The target is an archaeal transcriptional regulator of the Lrp/AsnC family. The site on it comprises an exposed strand edge near the C-terminus, the largely hydrophobic sheet face beside it, and neighbouring loops and helices.

Target sequence: MPTAFVLVNTEPANEETVLKAVSQIEGVVEAYILYGVYDILIKVETESMEKLKETVIWQIRRIKGVVSTLTLIVAEGKP

The starting design was a 94-residue minibinder: HRRYSMKLLLRLLREVYKELVKAGKSIRVSAEADVNPNGGPLDDPEKGERMEGVVESDDADDLLARLKKLLKKLSKFSAKVRGLPYKDEFSDNQ

Backbone model:
């Protein structure tokens, strides 16, 4: 099952609003507020790589208050 | 909400590795930083600054070591684009 982790920075004081919004997205299975350089960590699991990219690139990016993302896509490597 | 450190990411990645290593497979991690240089929302797909990289290994410790280096590079890029100082939060020994 395609898996990604997304680190997010938000506009000031928007961390909880963005956390709530990402938790509504299909494929987001875990979300955490962080302290430090990044504000939010999101774990995404989807049926396909296409849906994974659609969730990560389009839906998370478009959330009001998201100013940056660092996306890690975890996949089976070549033998 | 409870607040976590960046060590949570490393822990979650190691859990994913344990499942994939049991299956006898190497692991590939593609990483991409996407940053609005003006500090505003990322809602316009044409406005972001991007940097990406890939790491792959059949050993969890080796892959995490390679991934930490890649994440430092991408986080430095993101901080530079945003005009912010960089702080290293990916080291195990911090």
């Amino acid at each position: 099952m395609p898996t990604a982790f997304v680190l997010v920075n938000t506009e000031p004081a928007n961390e909880e609003t963005v956390l709530k919004a990402v938790s509504q997205i299909e494929g987001v299975v875990e979300a955490y507020i962080l302290y430090g350089v990044y504000d939010i960590l999101i774990k995404v699991e989807t049926e396909s790589m296409e849906k994974l990219k659609e969730t990560v690139i389009w839906q998370i990016r478009r959330i009001k208050g998201v100013v940056s993302t660092l996306t890690l896509i975890v996949a089976e490597g070549k033998p | 909400h409870r607040r976590y450190s960046m060590k949570l990411l490393l822990r979650l990645l190691r859990e994913v590795y344990k499942e994939l290593v049991k299956a006898g497979k190497s692991i590939r991690v593609s990483a991409e930083a996407d940053v609005n240089p003006n500090g505003g929302p990322l809602d316009d797909p044409e406005k972001g600054e991007r940097m990406e990289g890939v790491v792959e290994s059949d050993d969890a410790d080796d892959l995490l070591a390679r991934l930490k280096k890649l994440l430092k590079k991408l986080s430095k890029f993101s901080a530079k684009v945003r005009g912010l100082p960089y702080k290293d939060e990916f080291s195990d020994n911090q």

The binder's first strand paired with the target's backbone from Val67 to Ala75, its two helices lay against the sheet, and its N-terminal loop ran alongside target Tyr32 to Tyr35. Every structure here, and every gain, loss or tie, was estimated by computation rather than measured. All swaps were in the binder, and each variant was built on the best design so far.

## Variant 1: Glu32Asp

Binder Glu32, in the first strand, made a backbone hydrogen bond with target Thr71. Shortening it left the modelled interface essentially unchanged. Asp32 kept that bond, as might be expected for a contact that uses no side-chain atoms. The starting design stayed in place.

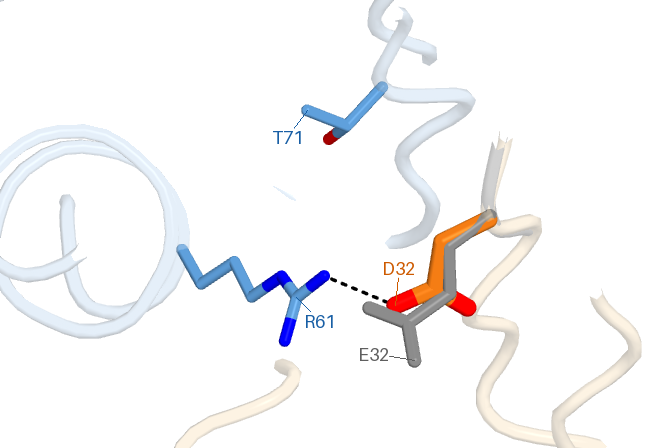
Glu32Asp near target Arg61 and Thr71, with the old side chain in gray, the new one in orange and target residues in blue. Dashes in these pictures mark polar contacts in a single prediction; the text goes by what most predictions agree on, which may be fewer bonds.

## Variant 2: Glu32Asp/Lys87Asn

The same strand swap came with one at binder Lys87, a loop residue that only grazed target Val37. Again the modelled interface held level, and neither swap was kept. Asp32 still paired with target Thr71, and Asn87 remained just as marginal, suggesting that the lysine's charge had contributed little.

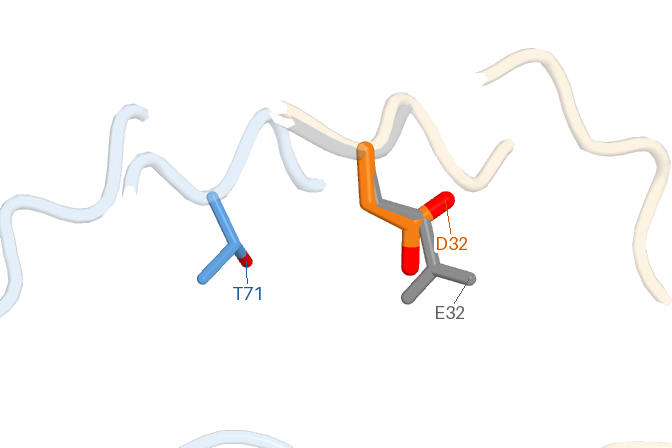
Glu32Asp beside target Thr71.

## Variant 3: Ser5Met/Pro45Lys

Both positions lay in binder loops, Ser5 against target Tyr35 and Pro45 against target Trp58. The modelled interface neither improved nor deteriorated, so the start remained the best design so far.

Met5 reached target Leu7, Leu34 and Tyr38 and bonded to the backbone of target Tyr35. However, Lys45 found no stable partner, and binder Tyr4 lost its packing with target Tyr32 and its backbone bond to Ile33. Gains and losses may have cancelled.

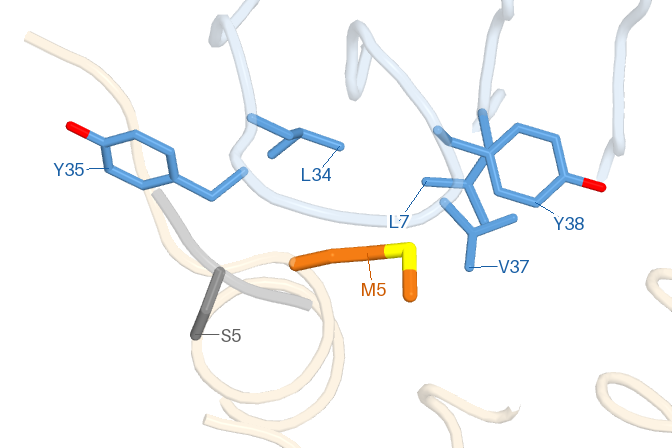
Ser5Met among target Leu7, Leu34, Tyr35, Val37 and Tyr38.

## Variant 4: Val16Thr/Gly48Ile

Binder Val16, in the first helix, rested on target Phe5, while loop residue Gly48 had no lasting contact with the target. The modelled interface improved greatly, and both swaps were carried forward.

Thr16 kept target Phe5 and added Thr3 and Val74, whereas Ile48 stayed clear of the target. Binder Leu42 gained packing against target Thr69 but lost its backbone bond to Val66. Threonine resembles valine in shape, and its hydroxyl may suit the rim of a hydrophobic patch. Replacing glycine could also have stiffened the loop carrying Leu42. Neither swap was tried alone, so the credit cannot be assigned.

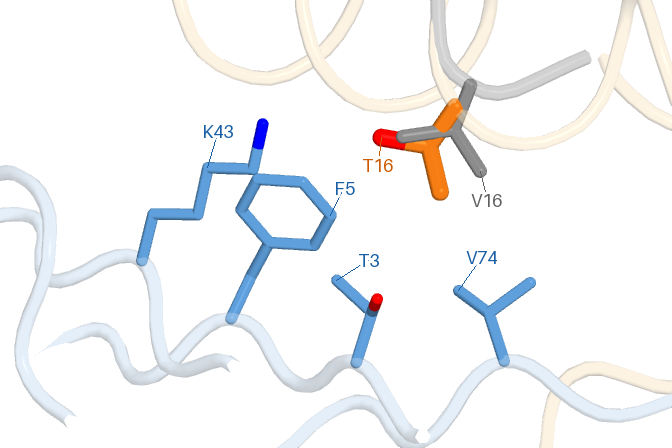
Val16Thr with target Thr3, Phe5, Lys43 and Val74.

## Variant 5: Ser26Pro

Just before the first strand, binder Ser26 shared a backbone hydrogen bond with target Gly77. Proline made no real difference to the modelled interface and was not retained. It preserved the bond and added packing against the same glycine. Proline lacks an amide hydrogen, but its carbonyl can still accept a hydrogen bond, which probably explains the tolerance.

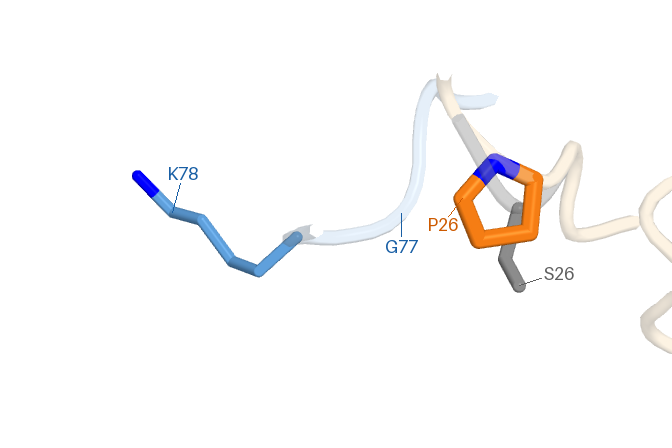
Ser26Pro next to target Gly77 and Lys78.

## Variant 6: Leu42Lys

From its loop, binder Leu42 nestled against target Arg61, Val67, Ser68 and Thr69. With lysine there, the modelled interface deteriorated, and the swap was dropped. Lys42 held none of those contacts steadily. A positive charge was probably a poor match for a spot that had accommodated a hydrophobic group right beside an arginine.

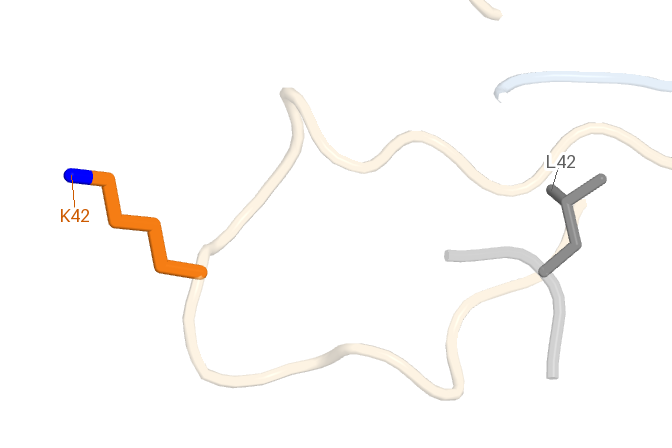
Leu42Lys, with the old binder overlaid on the new pose and no target residue near enough to draw.

## Variant 7: Leu42Ser

Here a small polar residue replaced the same leucine, which had touched target Arg61 and Val67 to Thr69. The modelled interface deteriorated again, so leucine stayed. Ser42 hydrogen-bonded to the backbone of target Val66, but the packing was gone. Together with the lysine result, this suggested that hydrophobic bulk mattered here and that new hydrogen bonds could not replace it.

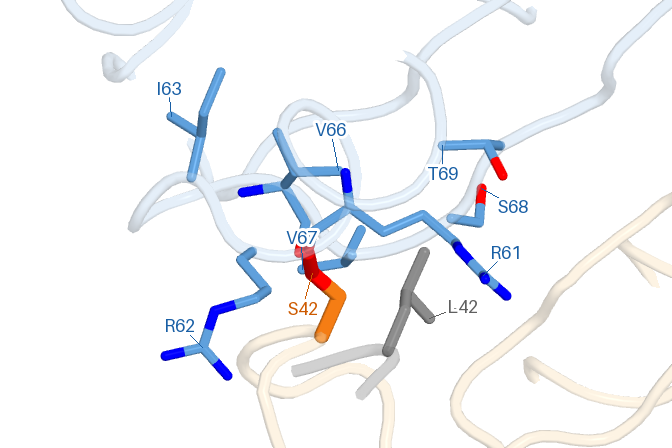
Leu42Ser with target Arg61 to Ile63 and Val66 to Thr69.

## Variant 8: Tyr4Phe/Asn36Phe

Binder Tyr4 leaned on target Tyr32 and paired with the backbone of Ile33 and Tyr35. Binder Asn36, in the first strand, made a backbone bond to target Val67. The pair caused the modelled interface to deteriorate and was discarded.

Phe4 only brushed target Tyr35, and Phe36 only brushed Val67, with the backbone bonds lost at both positions. Binder Met6 also came away from target Leu7 and Tyr38. Side-chain swaps can thus disturb backbone pairing, although either one could have driven this result.

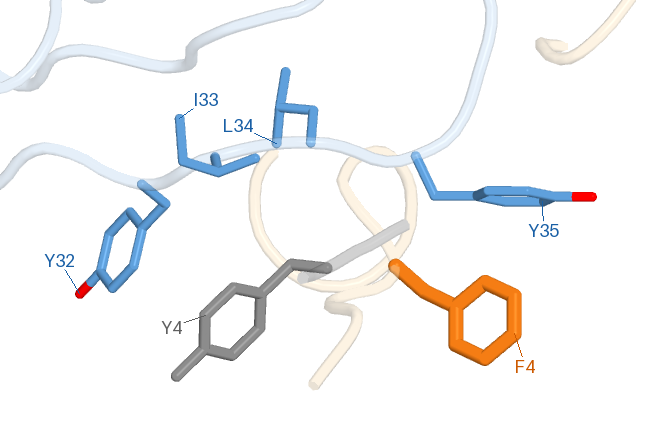
Tyr4Phe alongside target Tyr32, Ile33, Leu34 and Tyr35.

## Variant 9: His1Asn

The binder's first residue, His1, touched and hydrogen-bonded to target Glu16. The modelled interface was about as good with asparagine, and histidine remained. Asn1 had no persistent contact, while elsewhere binder Asp43 met target Arg62. An exposed hydrogen bond at a flexible chain end was probably worth little.

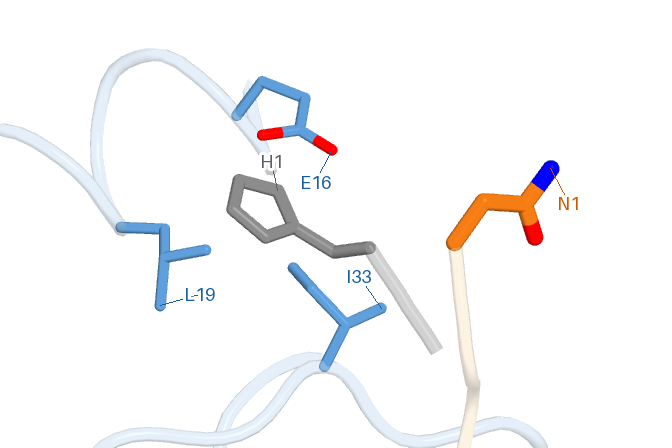
His1Asn near target Glu16, Leu19 and Ile33.

## Variant 10: Tyr17Phe

Binder Tyr17, in the first helix, made only glancing contact with target Val74. Removing its hydroxyl improved the modelled interface, and this became the best design so far.

Phe17 now packed against target Val74, and binder Leu67 gained contact with target Leu72, although binder Thr16 lost target Thr3. A hydroxyl is costly to bury without a partner, so the plain ring probably settled more easily against this nonpolar surface.

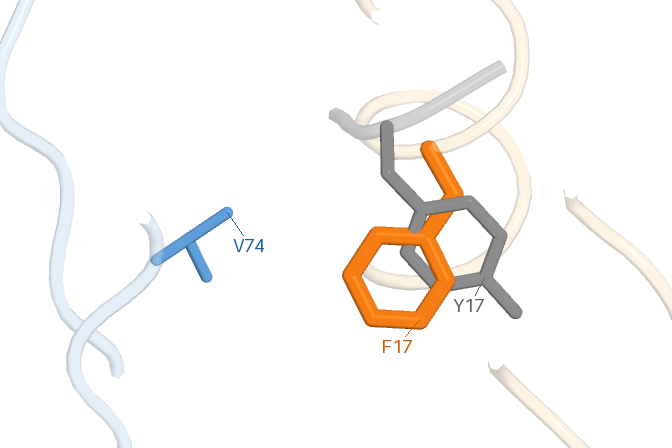
Tyr17Phe beside target Val74.

## Variant 11: Ser30Phe/Arg82Tyr

Binder Ser30 paired through its backbone with target Ile73, and Arg82, in the second helix, touched and hydrogen-bonded to target Asn9. There was no clear change in the modelled interface, and neither swap was adopted. Phe30 kept the strand bond without adding packing, so its ring apparently offered little. Tyr82 exchanged target Asn9 for Val67, perhaps an even trade.

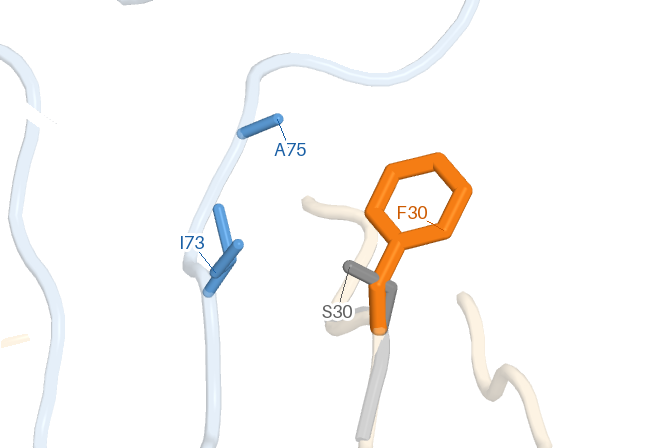
Ser30Phe with target Ile73 and Ala75.

## Variant 12: Arg3Lys

Binder Arg3, in the N-terminal loop, lay against target Ile33 and Tyr35. The modelled interface stayed much the same, and arginine was retained. Lys3 touched the same residues, which suggested that a long, positively charged side chain of either kind would serve.

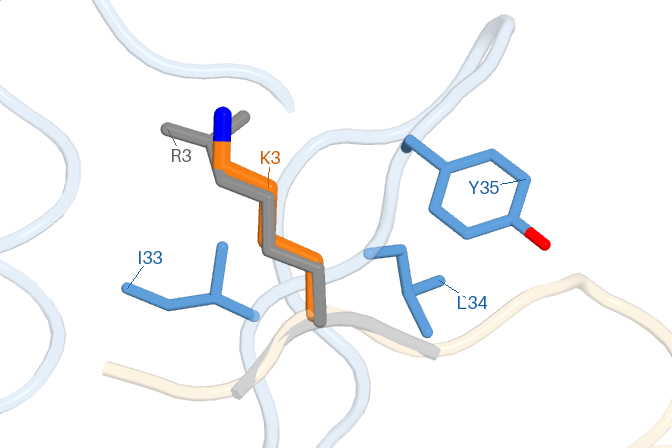
Arg3Lys next to target Ile33, Leu34 and Tyr35.

## Variant 13: Gly40Tyr/Leu67Trp

Binder loop residue Gly40 skimmed target Val66 and Val67, while binder Leu67, in the second helix, sat against target Leu72. The modelled interface deteriorated sharply, and both swaps were rejected.

Tyr40 reached target Lys64, and Trp67 still touched Leu72. However, binder Asn36 lost its backbone bond to target Val67, and binder Leu13 and Phe90 parted from target Leu72 and Leu7, respectively. Tryptophan may have crowded the helices, or losing glycine may have distorted the loop beyond the strand. This variant could not distinguish the two.

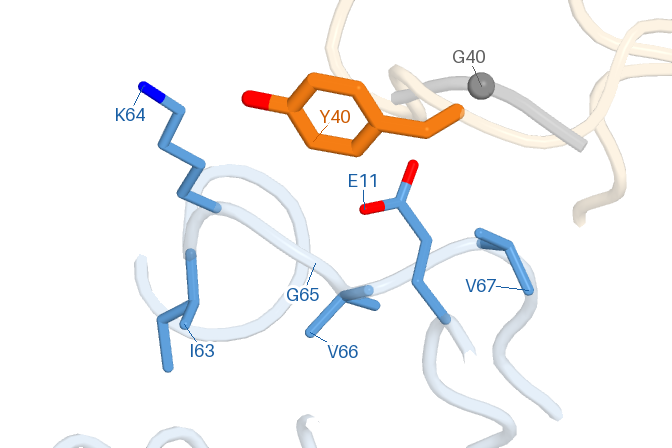
Gly40Tyr with target Glu11 and Ile63 to Val67.

## Variant 14: Arg50Asp/Ser75Trp

Binder Arg50, in the second strand, sat near the like charge of target Arg61. Binder Ser75, in the second helix, lightly touched target Tyr38 and Leu70. The modelled interface deteriorated, so this pair was set aside.

Asp50 removed the apparent repulsion but formed no steady contact. Trp75 packed against target Tyr38, while binder Phe90 lost target Leu7. These contacts do not clearly explain the decline, though the bulky ring may have displaced its neighbours.

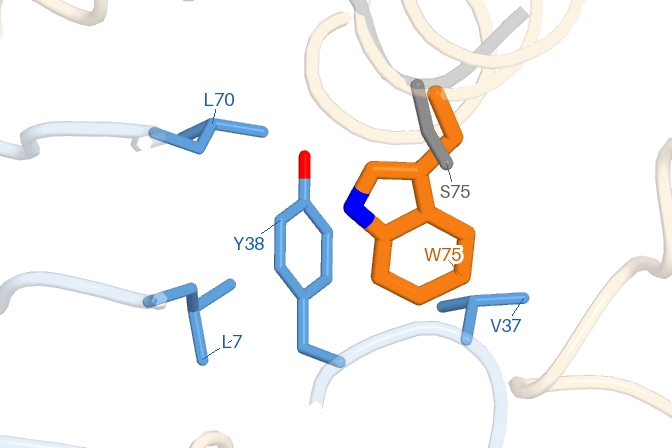
Ser75Trp among target Leu7, Val37, Tyr38 and Leu70.

## Variant 15: Tyr4Leu/Val35Gln

Binder Tyr4 contacted target Tyr32 and the backbone of Ile33 and Tyr35, and binder Val35, in the first strand, touched target Ser68. A large deterioration of the modelled interface followed, and the swaps went no further.

Leu4 and Gln35 preserved all those contacts, though binder Phe90 again lost target Leu7, so the contacts leave the size of the drop unexplained. Aromatic packing at position 4 or valine's preference for strands may have mattered.

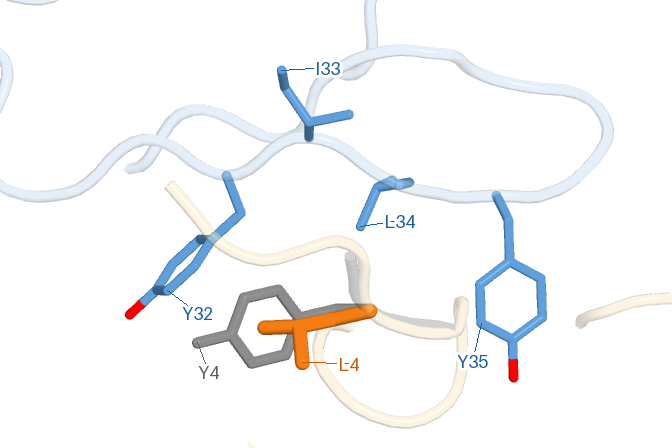
Tyr4Leu beside target Tyr32, Ile33, Leu34 and Tyr35.

## Variant 16: Leu71Gln/Ser75Arg

In the binder's second helix, Leu71 covered target Leu70 and Leu72, while Ser75 just reached target Tyr38 and Leu70. The modelled interface deteriorated, leaving the best design so far as it was.

Gln71 kept target Leu70 but lost Leu72, and Arg75 lay against target Val37 and Tyr38. Binder Phe90 also left target Leu7. Putting a polar amide among leucines was a plausible cause, but the larger residue at position 75 could have contributed.

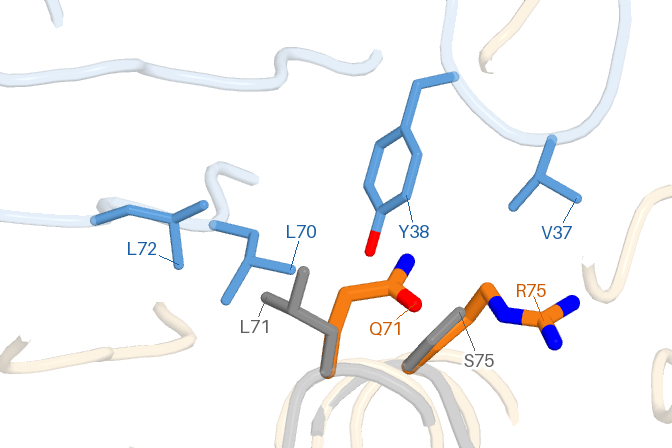
Leu71Gln/Ser75Arg with target Val37, Tyr38, Leu70 and Leu72.

## Variant 17: Val29Glu

Binder Val29, in the first strand, packed against target Val74. This single swap made the modelled interface deteriorate severely and was not kept. Glu29 still touched the same valine, so the likely problem was chemical: a carboxylate in nonpolar surroundings gives up water without gaining a partner, and glutamate favors strands less than valine does.

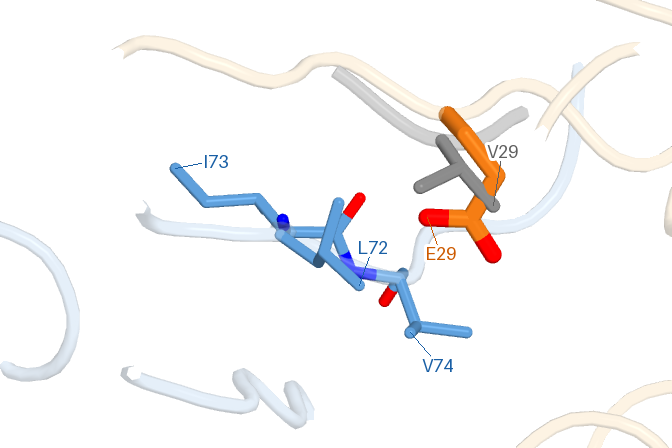
Val29Glu near target Leu72, Ile73 and Val74.

## The final design and what the target wants

The best design overall was variant 10, carrying Val16Thr/Tyr17Phe/Gly48Ile. Its modelled interface was greatly improved over the start and was predicted with confidence.

Final sequence: HRRYSMKLLLRLLRETFKELVKAGKSIRVSAEADVNPNGGPLDDPEKIERMEGVVESDDADDLLARLKKLLKKLSKFSAKVRGLPYKDEFSDNQ

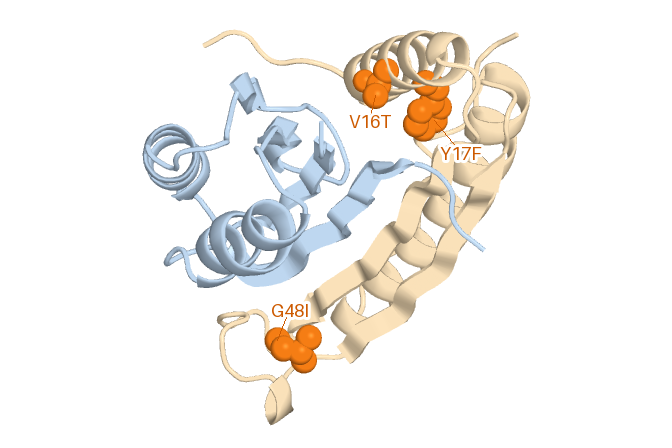
The whole final complex, with the target in pale blue, the binder in pale orange and side chains that differ from the start as orange spheres.

The predictions favored a binder that extended the target's sheet, with the backbone of binder residues 26 to 36 paired along target Val67 to Gly77 and binder Asp34 forming a salt bridge with target Arg61. Binder Tyr4 supplied a second stretch of pairing at target Ile33 and Tyr35.

Beside that pairing, they favored nonpolar side chains. The clearest cases were binder Phe17 and Val29 against target Val74, and binder Leu42 against target Arg61 and Val67 to Thr69. Leucines from both binder helices covered target Phe5, Leu7, Leu41, Leu70 and Leu72, although most were never varied. Binder Thr16 and Ile48 were supported only as a pair, while positions 1, 3, 26 and 32 tolerated the single swaps tried.

The predictions argued against a negative charge at binder position 29 and a positive or small polar residue at 42. Less certainly, because these swaps came in pairs, they also disfavored large side chains at 36, 40, 67 and 75, polar replacements for Val35 and Leu71, and giving up Tyr4.